Interviewer: The target is cytochrome P460 from Pseudomonadota, with this sequence: MKKSFLLFTFLLLSASLPQAEEAKVAVGNNGIAIPEGYKNFRLIGVSQRSDDQTLRAILGNDVAAEAARSGKTNPWPNGTILAKLGWKQKPSDKFPAATIPGDFTRADFMIKDSVKYASTGGWGWGRWIGMELKPYDKPDFAQECIACHSIVKDQDLEFTRPVKLP

The starting minibinder is: SYLEQIVATLEKLGGEGDYERAMKVRQAARRSSDNSDLIAGAYAALQAGDYDAFRKIADEIIRRDERSQ

Predicted complex (target, then binder):
Amino acid sequence: MKKSFLLFTFLLLSASLPQAEEAKVAVGNNGIAIPEGYKNFRLIGVSQRSDDQTLRAILGNDVAAEAARSGKTNPWPNGTILAKLGWKQKPSDKFPAATIPGDFTRADFMIKDSVKYASTGGWGWGRWIGMELKPYDKPDFAQECIACHSIVKDQDLEFTRPVKLP
Amino acid sequence: SYLEQIVATLEKLGGEGDYERAMKVRQAARRSSDNSDLIAGAYAALQAGDYDAFRKIADEIIRRDERSQ
């Protein structure tokens, strides 16, 4: 008589503790919310401004990163989100020849939707100030952005030239 | 300074309304320090030889000042 061996597999169900909800960042007065997951966006570029002594990281979501890698950024595809994060620059204490980020200044976002943002060049424009991410509340903020960015209207209103990665 | 350069250029450019732009940009900059991006942008437009963008950015500085009053 064949004895059947029943193998009981014990499944370990790991119950995750509820994550504490982050404090909600206020929506801008133009109706634009800070994009979810921007802290995990990919590197698009870096820059320094000598007139205000700031360092900037330009990050992009997956749509932006693919467009940058393939060179298809004129125009940037719909669904592109670019985040420009800025810091006051400071010298490194351990290596004074290096300039590194100091105090955070602001986050600037460009959100590509050629239909929804047709009136503002196909881009939604958002800015949040300081570590508390207070919405910049100046009236007609998009007009201010477009005035400067009109210099690069032949590059889809975007100054950033994506860095080449090896 | 970028402000000095953009104002001096407006005073010398000789287009319709450029002298008035120079006066109004100078006044806006005295009233508020919140123009550094637009001033840097106007300087960039000058370096590119893009005088349409230069005037547009100057007009935005003026418009923001007039709305804040």

Designer: All structures and binding effects here are computed predictions, not experimental measurements.

Interviewer: What does Tyr2Arg do, in the binder's first helix?

Designer: That variant is expected to be a much weaker binder than the starting design, which remains our template. Tyr2 rests against the target's Asp51. Arginine might seem a natural partner for an aspartate, yet the variant has no reliably predicted binding position, and the contacts don't reveal why.

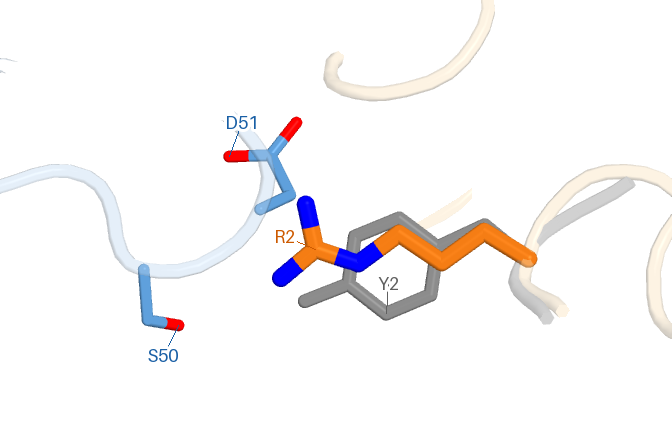
Tyr2Arg overlaid on the earlier pose near target Ser50 and Asp51, with the old side chain gray, the new one orange and target residues blue. Here and below, any dashes link polar atoms that lie close in one sampled model; some don't hold up in repeat predictions, and the text doesn't count them.

Interviewer: And Ala53Ser, in helix 4?

Designer: It scores above the template and replaces it. Both alanine and serine only graze the target's Ser150 and Ile151. Serine adds a hydroxyl near a polar residue, but no new contact accounts for the gain.

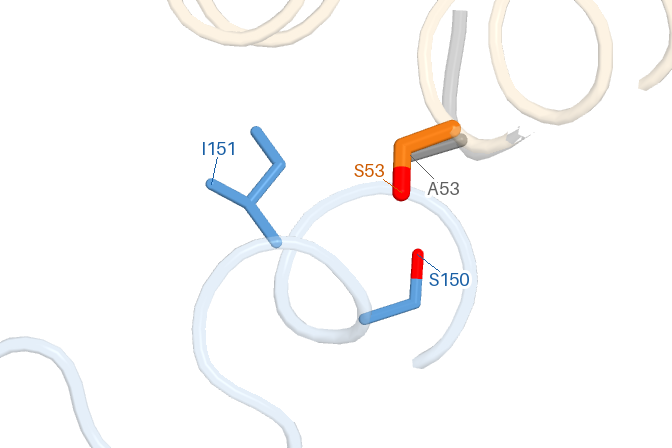
Ala53Ser with target Ser150 and Ile151.

Interviewer: What about Arg64Lys, further along that helix?

Designer: This is a better predicted binder, so Lys64 is carried forward. Like the arginine, it lies against the target's Glu144 and forms a salt bridge with it, but it also hydrogen-bonds to target Tyr136. That added bond may outweigh the salt bridge lost between binder Arg63 and target Asp140.

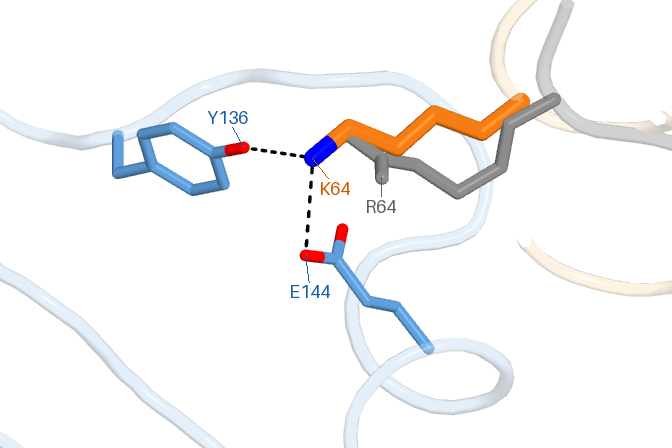
Arg64Lys with target Tyr136 and Glu144.

Interviewer: How does the same swap fare next door, Arg63Lys?

Designer: It scores level with the template, which stays. Neither side chain at 63 holds a lasting contact with the target now, so the swap probably has little to disturb. Binder Glu60 picks up packing against target Gln143, without evident benefit.

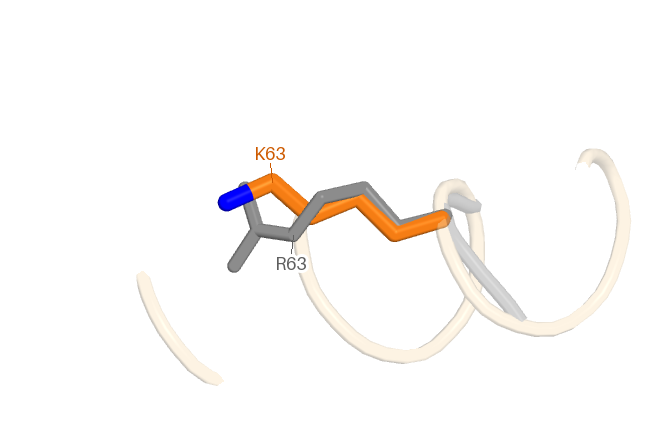
Arg63Lys, with no target residue close enough to be drawn.

Interviewer: Suppose we combine Tyr2Arg, Gly17Ala and Lys56Leu.

Designer: Predicted binding is essentially unchanged, and none is kept. Arg2 now packs against target Asp51 and makes a salt bridge to it. Loop position 17 stays out of contact. In helix 4, Leu56 reaches target Ala147, which the lysine did not engage, and binder Glu60 again meets Gln143. Gains and losses could be cancelling, but Arg2 is evidently tolerated in this setting.

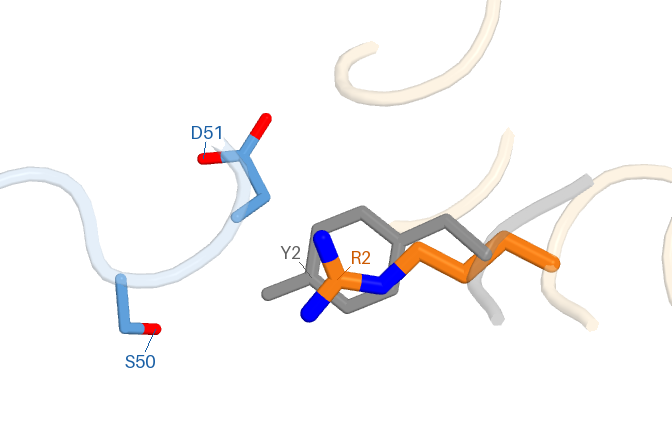
Tyr2Arg with target Ser50 and Asp51.

Interviewer: What happens with Glu60Asn, in helix 4?

Designer: The variant scores about the same, so Glu60 stays. The glutamate lies against the target's Glu144 and Ala147, while the shorter asparagine keeps only Ala147. Removing a negative charge beside Glu144 may make up for the lost packing.

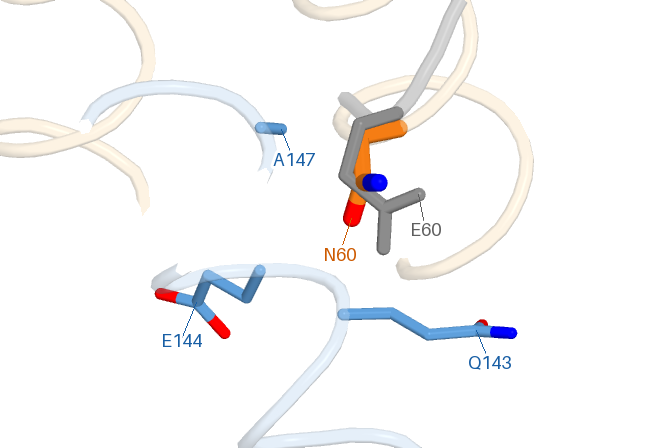
Glu60Asn with target Gln143, Glu144 and Ala147.

Interviewer: And Asp37Lys, in helix 3?

Designer: It is a far poorer predicted binder and is dropped. Asp37 forms salt bridges with Arg49, Arg106 and Arg127 on the target's strands, despite the like charge of target Asp52 nearby. With lysine, no convincing complex emerges. The likely cause is that those bridges are gone and a positive charge now faces a cluster of arginines.

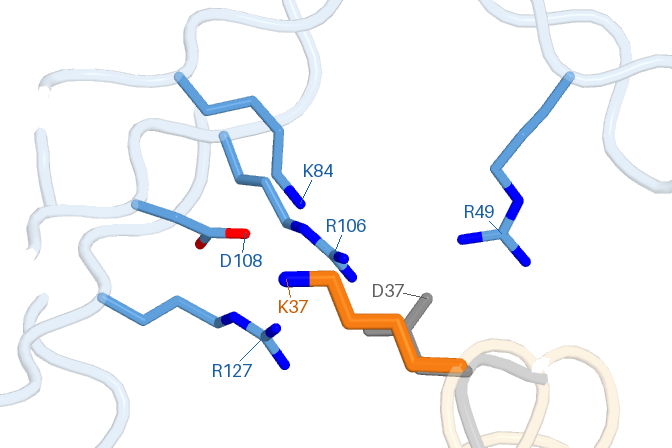
Asp37Lys overlaid on the earlier pose, with target Arg49, Lys84, Arg106, Asp108 and Arg127.

Interviewer: How do Ala44Asp, Glu60Val and Lys64His do together?

Designer: They score far below the template, which is retained. His64 still leans on target Glu144 but loses both the salt bridge and the hydrogen bond to Tyr136. Val60 only brushes Glu144 and Ala147, where glutamate packed. In helix 3, Asp44 puts a charge beside the target's hydrophobic Ile151, which it skims as alanine did.

Elsewhere, binder Asp34 and Arg63 gain salt bridges to target Lys138 and Asp140, respectively, while binder Asp37 comes near the like-charged Glu144. Losing the lysine's bonds is a plausible cost, but the mutations cannot be separated.

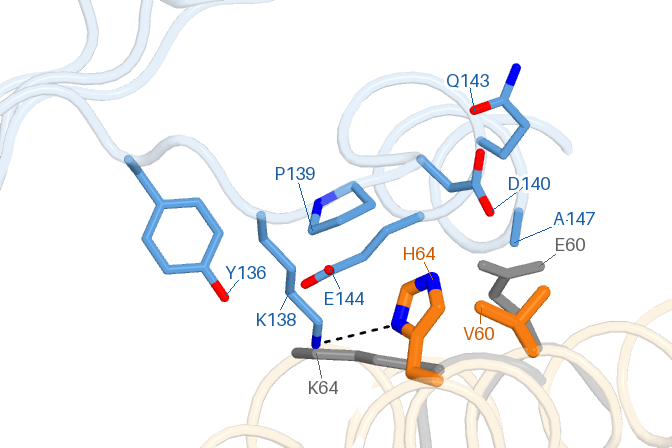
Lys64His and Glu60Val with target Tyr136, Lys138, Asp140, Glu144 and Ala147.

Interviewer: What of Tyr2Lys, Ser36Asp and Ala45Phe?

Designer: We expect a much weaker binder, and the template stands. Lys2 hardly reaches target Asp51, where tyrosine packed. In helix 3, Asp36 remains on the fringe of target Arg49 and Asp51, as serine was. Phe45 takes over alanine's contact with target Ile151, while binder Ile57 loses its own. The large ring may crowd that patch, though any of the mutations could contribute.

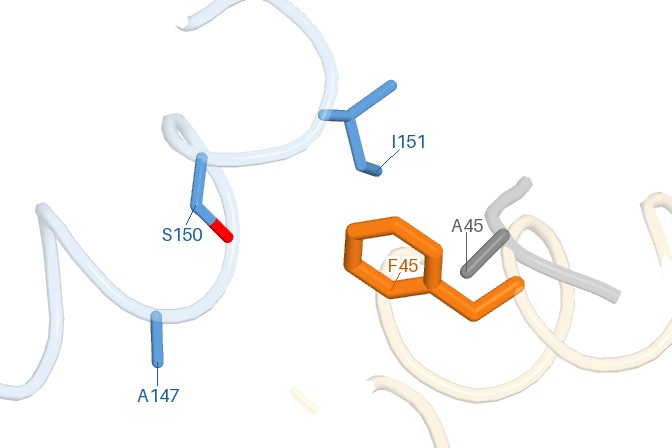
Ala45Phe with target Ala147, Ser150 and Ile151.

Interviewer: And Tyr2Gln with Asp18Asn and Glu60Thr?

Designer: This one scores on a par with the template and is not adopted. Gln2 loosens the contact with target Asp51, and position 18, in helix 2, has no stable contact either way. Thr60 holds on to target Ala147 but lets go of Glu144, just as asparagine did. Neither Tyr2 nor Glu60 appears indispensable.

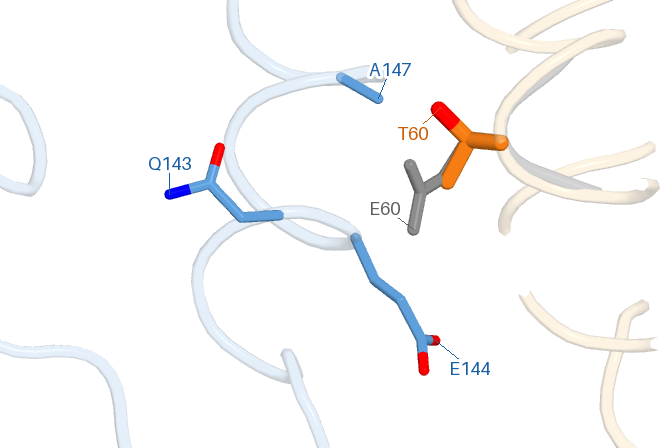
Glu60Thr with target Gln143, Glu144 and Ala147.

Interviewer: What does reversing a charge with Lys64Glu do?

Designer: It gives a poorer predicted binder, so the lysine stays. Glu64 gives up the bonds to target Tyr136 and Glu144, and instead packs and pairs with target Lys138, while sitting close to Glu144's negative charge.

Binder Asp34 also shifts from packing on Tyr136 to a salt bridge with Lys138. Binder Ser53 gains a hydrogen bond to target Ser150, and binder Arg67 meets target Pro139. These additions apparently cannot offset turning attraction to Glu144 into repulsion.

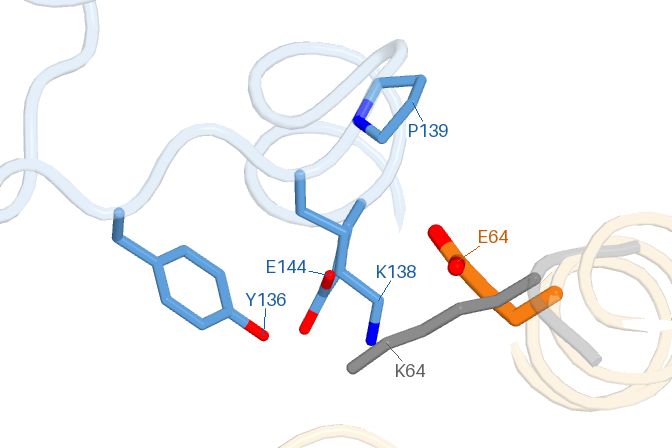
Lys64Glu with target Tyr136, Lys138, Pro139 and Glu144.

Interviewer: How about Ala48Leu, Ala58Val and Glu60Val?

Designer: That variant is expected to be a stronger binder, and it becomes the template. Val60 packs on the target's Glu144 and Ala147 as glutamate did, but without a like charge. Leu48, in helix 3, just reaches target Ile151, which alanine did not, although binder Ile57 loses its packing there. Position 58, in helix 4, stays out of contact.

A more hydrophobic face may suit this target helix. Still, the credit belongs to the set, since Val60 also appeared in a variant that scored far below its template.

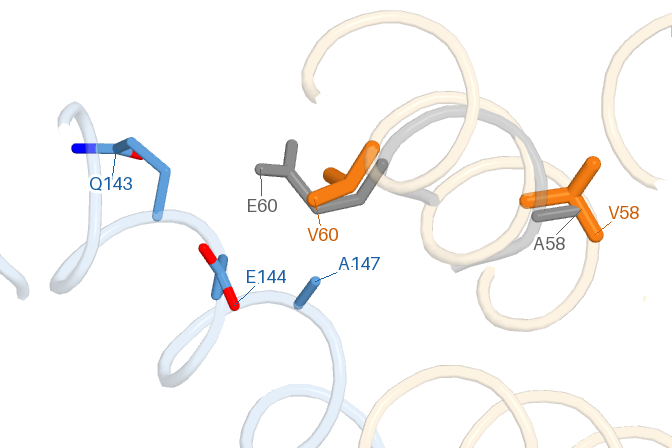
Glu60Val and Ala58Val with target Gln143, Glu144 and Ala147.

Interviewer: What comes of Ser36Gly, in helix 3?

Designer: There is no real change in predicted binding, and we keep the serine. Either residue makes only glancing contact with target Arg49, so the hydroxyl seems to contribute little.

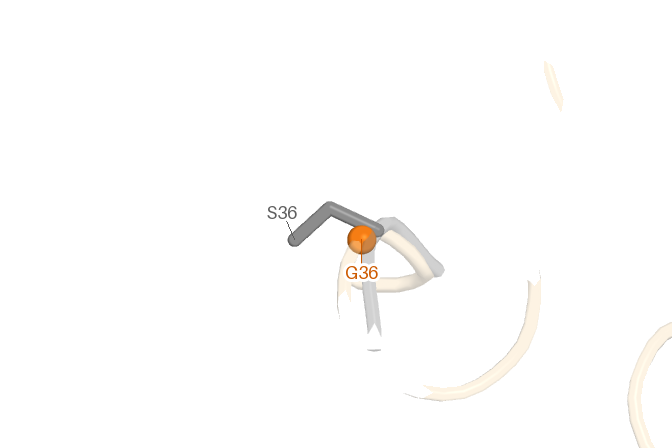
Ser36Gly, with no target residue close enough to be drawn.

Interviewer: And Asp50Asn paired with Lys56Leu?

Designer: The pair scores above the template, and both are carried forward. Leu56 packs against target Ala147, giving that small nonpolar side chain a partner that lysine did not provide. Asn50, in a binder loop, removes a charge near target Ile151 while touching it just as lightly. Binder Ser53 also gains a hydrogen bond to target Ser150. Leu56 made the same contact in an earlier combination with no net gain, so I can't credit it alone.

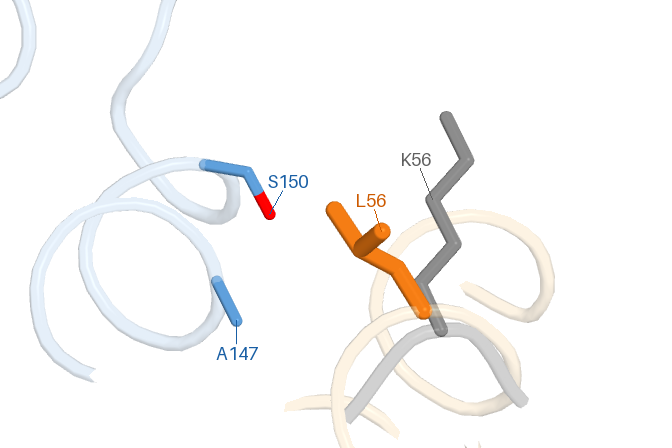
Lys56Leu with target Ala147 and Ser150.

Interviewer: What does Ile57Tyr do, in helix 4?

Designer: It makes a much poorer predicted binder and is set aside. Ile57 nestles against the target's Ala147 and Cys148. With tyrosine, the binder has no dependable placement, which suggests that the long ring and its hydroxyl don't fit this snug, nonpolar spot.

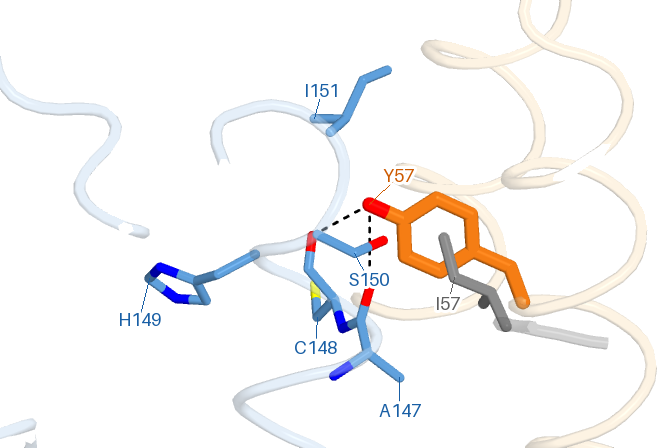
Ile57Tyr with target Ala147, Cys148, His149, Ser150 and Ile151.

Interviewer: What about Gly41Lys with Arg67Gln?

Designer: Together they score far below the template, so neither is kept. Gly41, in helix 3, lies just within reach of target Cys148 and Ile151. Arg67, in helix 4, rests on target Pro139 and forms a salt bridge with Asp140. The variant has no trustworthy pose to inspect. Lysine may be too large for the glycine's place, and neutral glutamine cannot make that salt bridge, so either could be responsible.

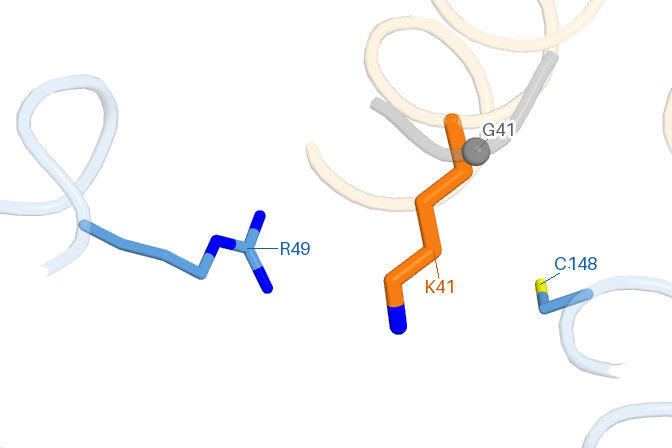
Gly41Lys with target Arg49 and Cys148.

Interviewer: And Asp37Ile with Ile57Met?

Designer: This is expected to be a far weaker binder, leaving the template as it is. Again, the binding position is uncertain. Isoleucine cannot replace Asp37's salt bridges to the target's arginines, and flexible methionine may fit Ala147 and Cys148 less well than Ile57 does. Given the Asp37Lys result, I suspect the lost negative charge, but the methionine's effect isn't isolated.

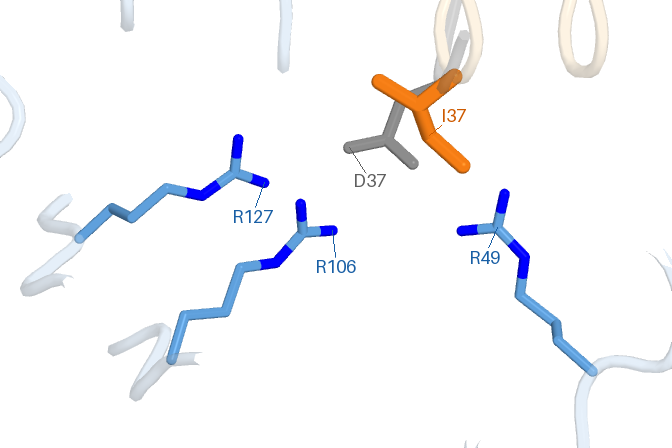
Asp37Ile overlaid on the earlier pose, with target Arg49, Arg106 and Arg127.

Interviewer: Which design comes out best overall?

Designer: The one carrying Ala48Leu, Asp50Asn, Ala53Ser, Lys56Leu, Ala58Val, Glu60Val and Arg64Lys. It is a far better predicted binder than the start, with a confidently modelled interface. Its sequence is: SYLEQIVATLEKLGGEGDYERAMKVRQAARRSSDNSDLIAGAYAALQLGNYDSFRLIVDVIIRKDERSQ

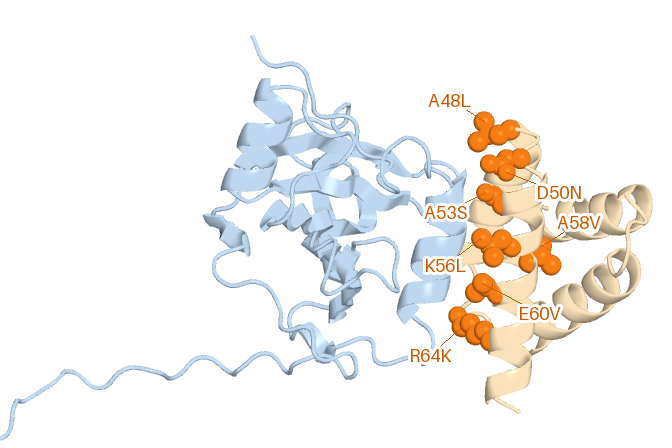
The final complex, with the target pale blue, the binder pale orange and the side chains that differ from the start as orange spheres.

Interviewer: So what does this target want from a binder?

Designer: The predictions favor matched charges around a compact hydrophobic patch. Binder position 37 needs a negative side chain, here aspartate, facing the target's Arg49, Arg106 and Arg127. Position 64 does best with lysine against target Glu144, and Arg67 supplies a positive partner for target Asp140.

Along the target helix from Glu144 to Ile151, the predictions favor small to medium nonpolar side chains. Binder Leu38 and Val60 pack on Glu144, Leu56, Ile57 and Val60 cover Ala147, Ile57 also meets Cys148, and Ala45 sits against Ile151. At the edges, binder Ser53 and Asp34 hydrogen-bond to target Ser150 and Tyr136, respectively. Binder Tyr2 rests on target Asp51, though its replacements give mixed results.

The changes to avoid are a positive charge at 37, a negative one at 64 and a bulky tyrosine at 57. Removing the charge at 37, 64 or 67 and enlarging 41 or 45 also look risky, although that evidence comes only from combined mutations.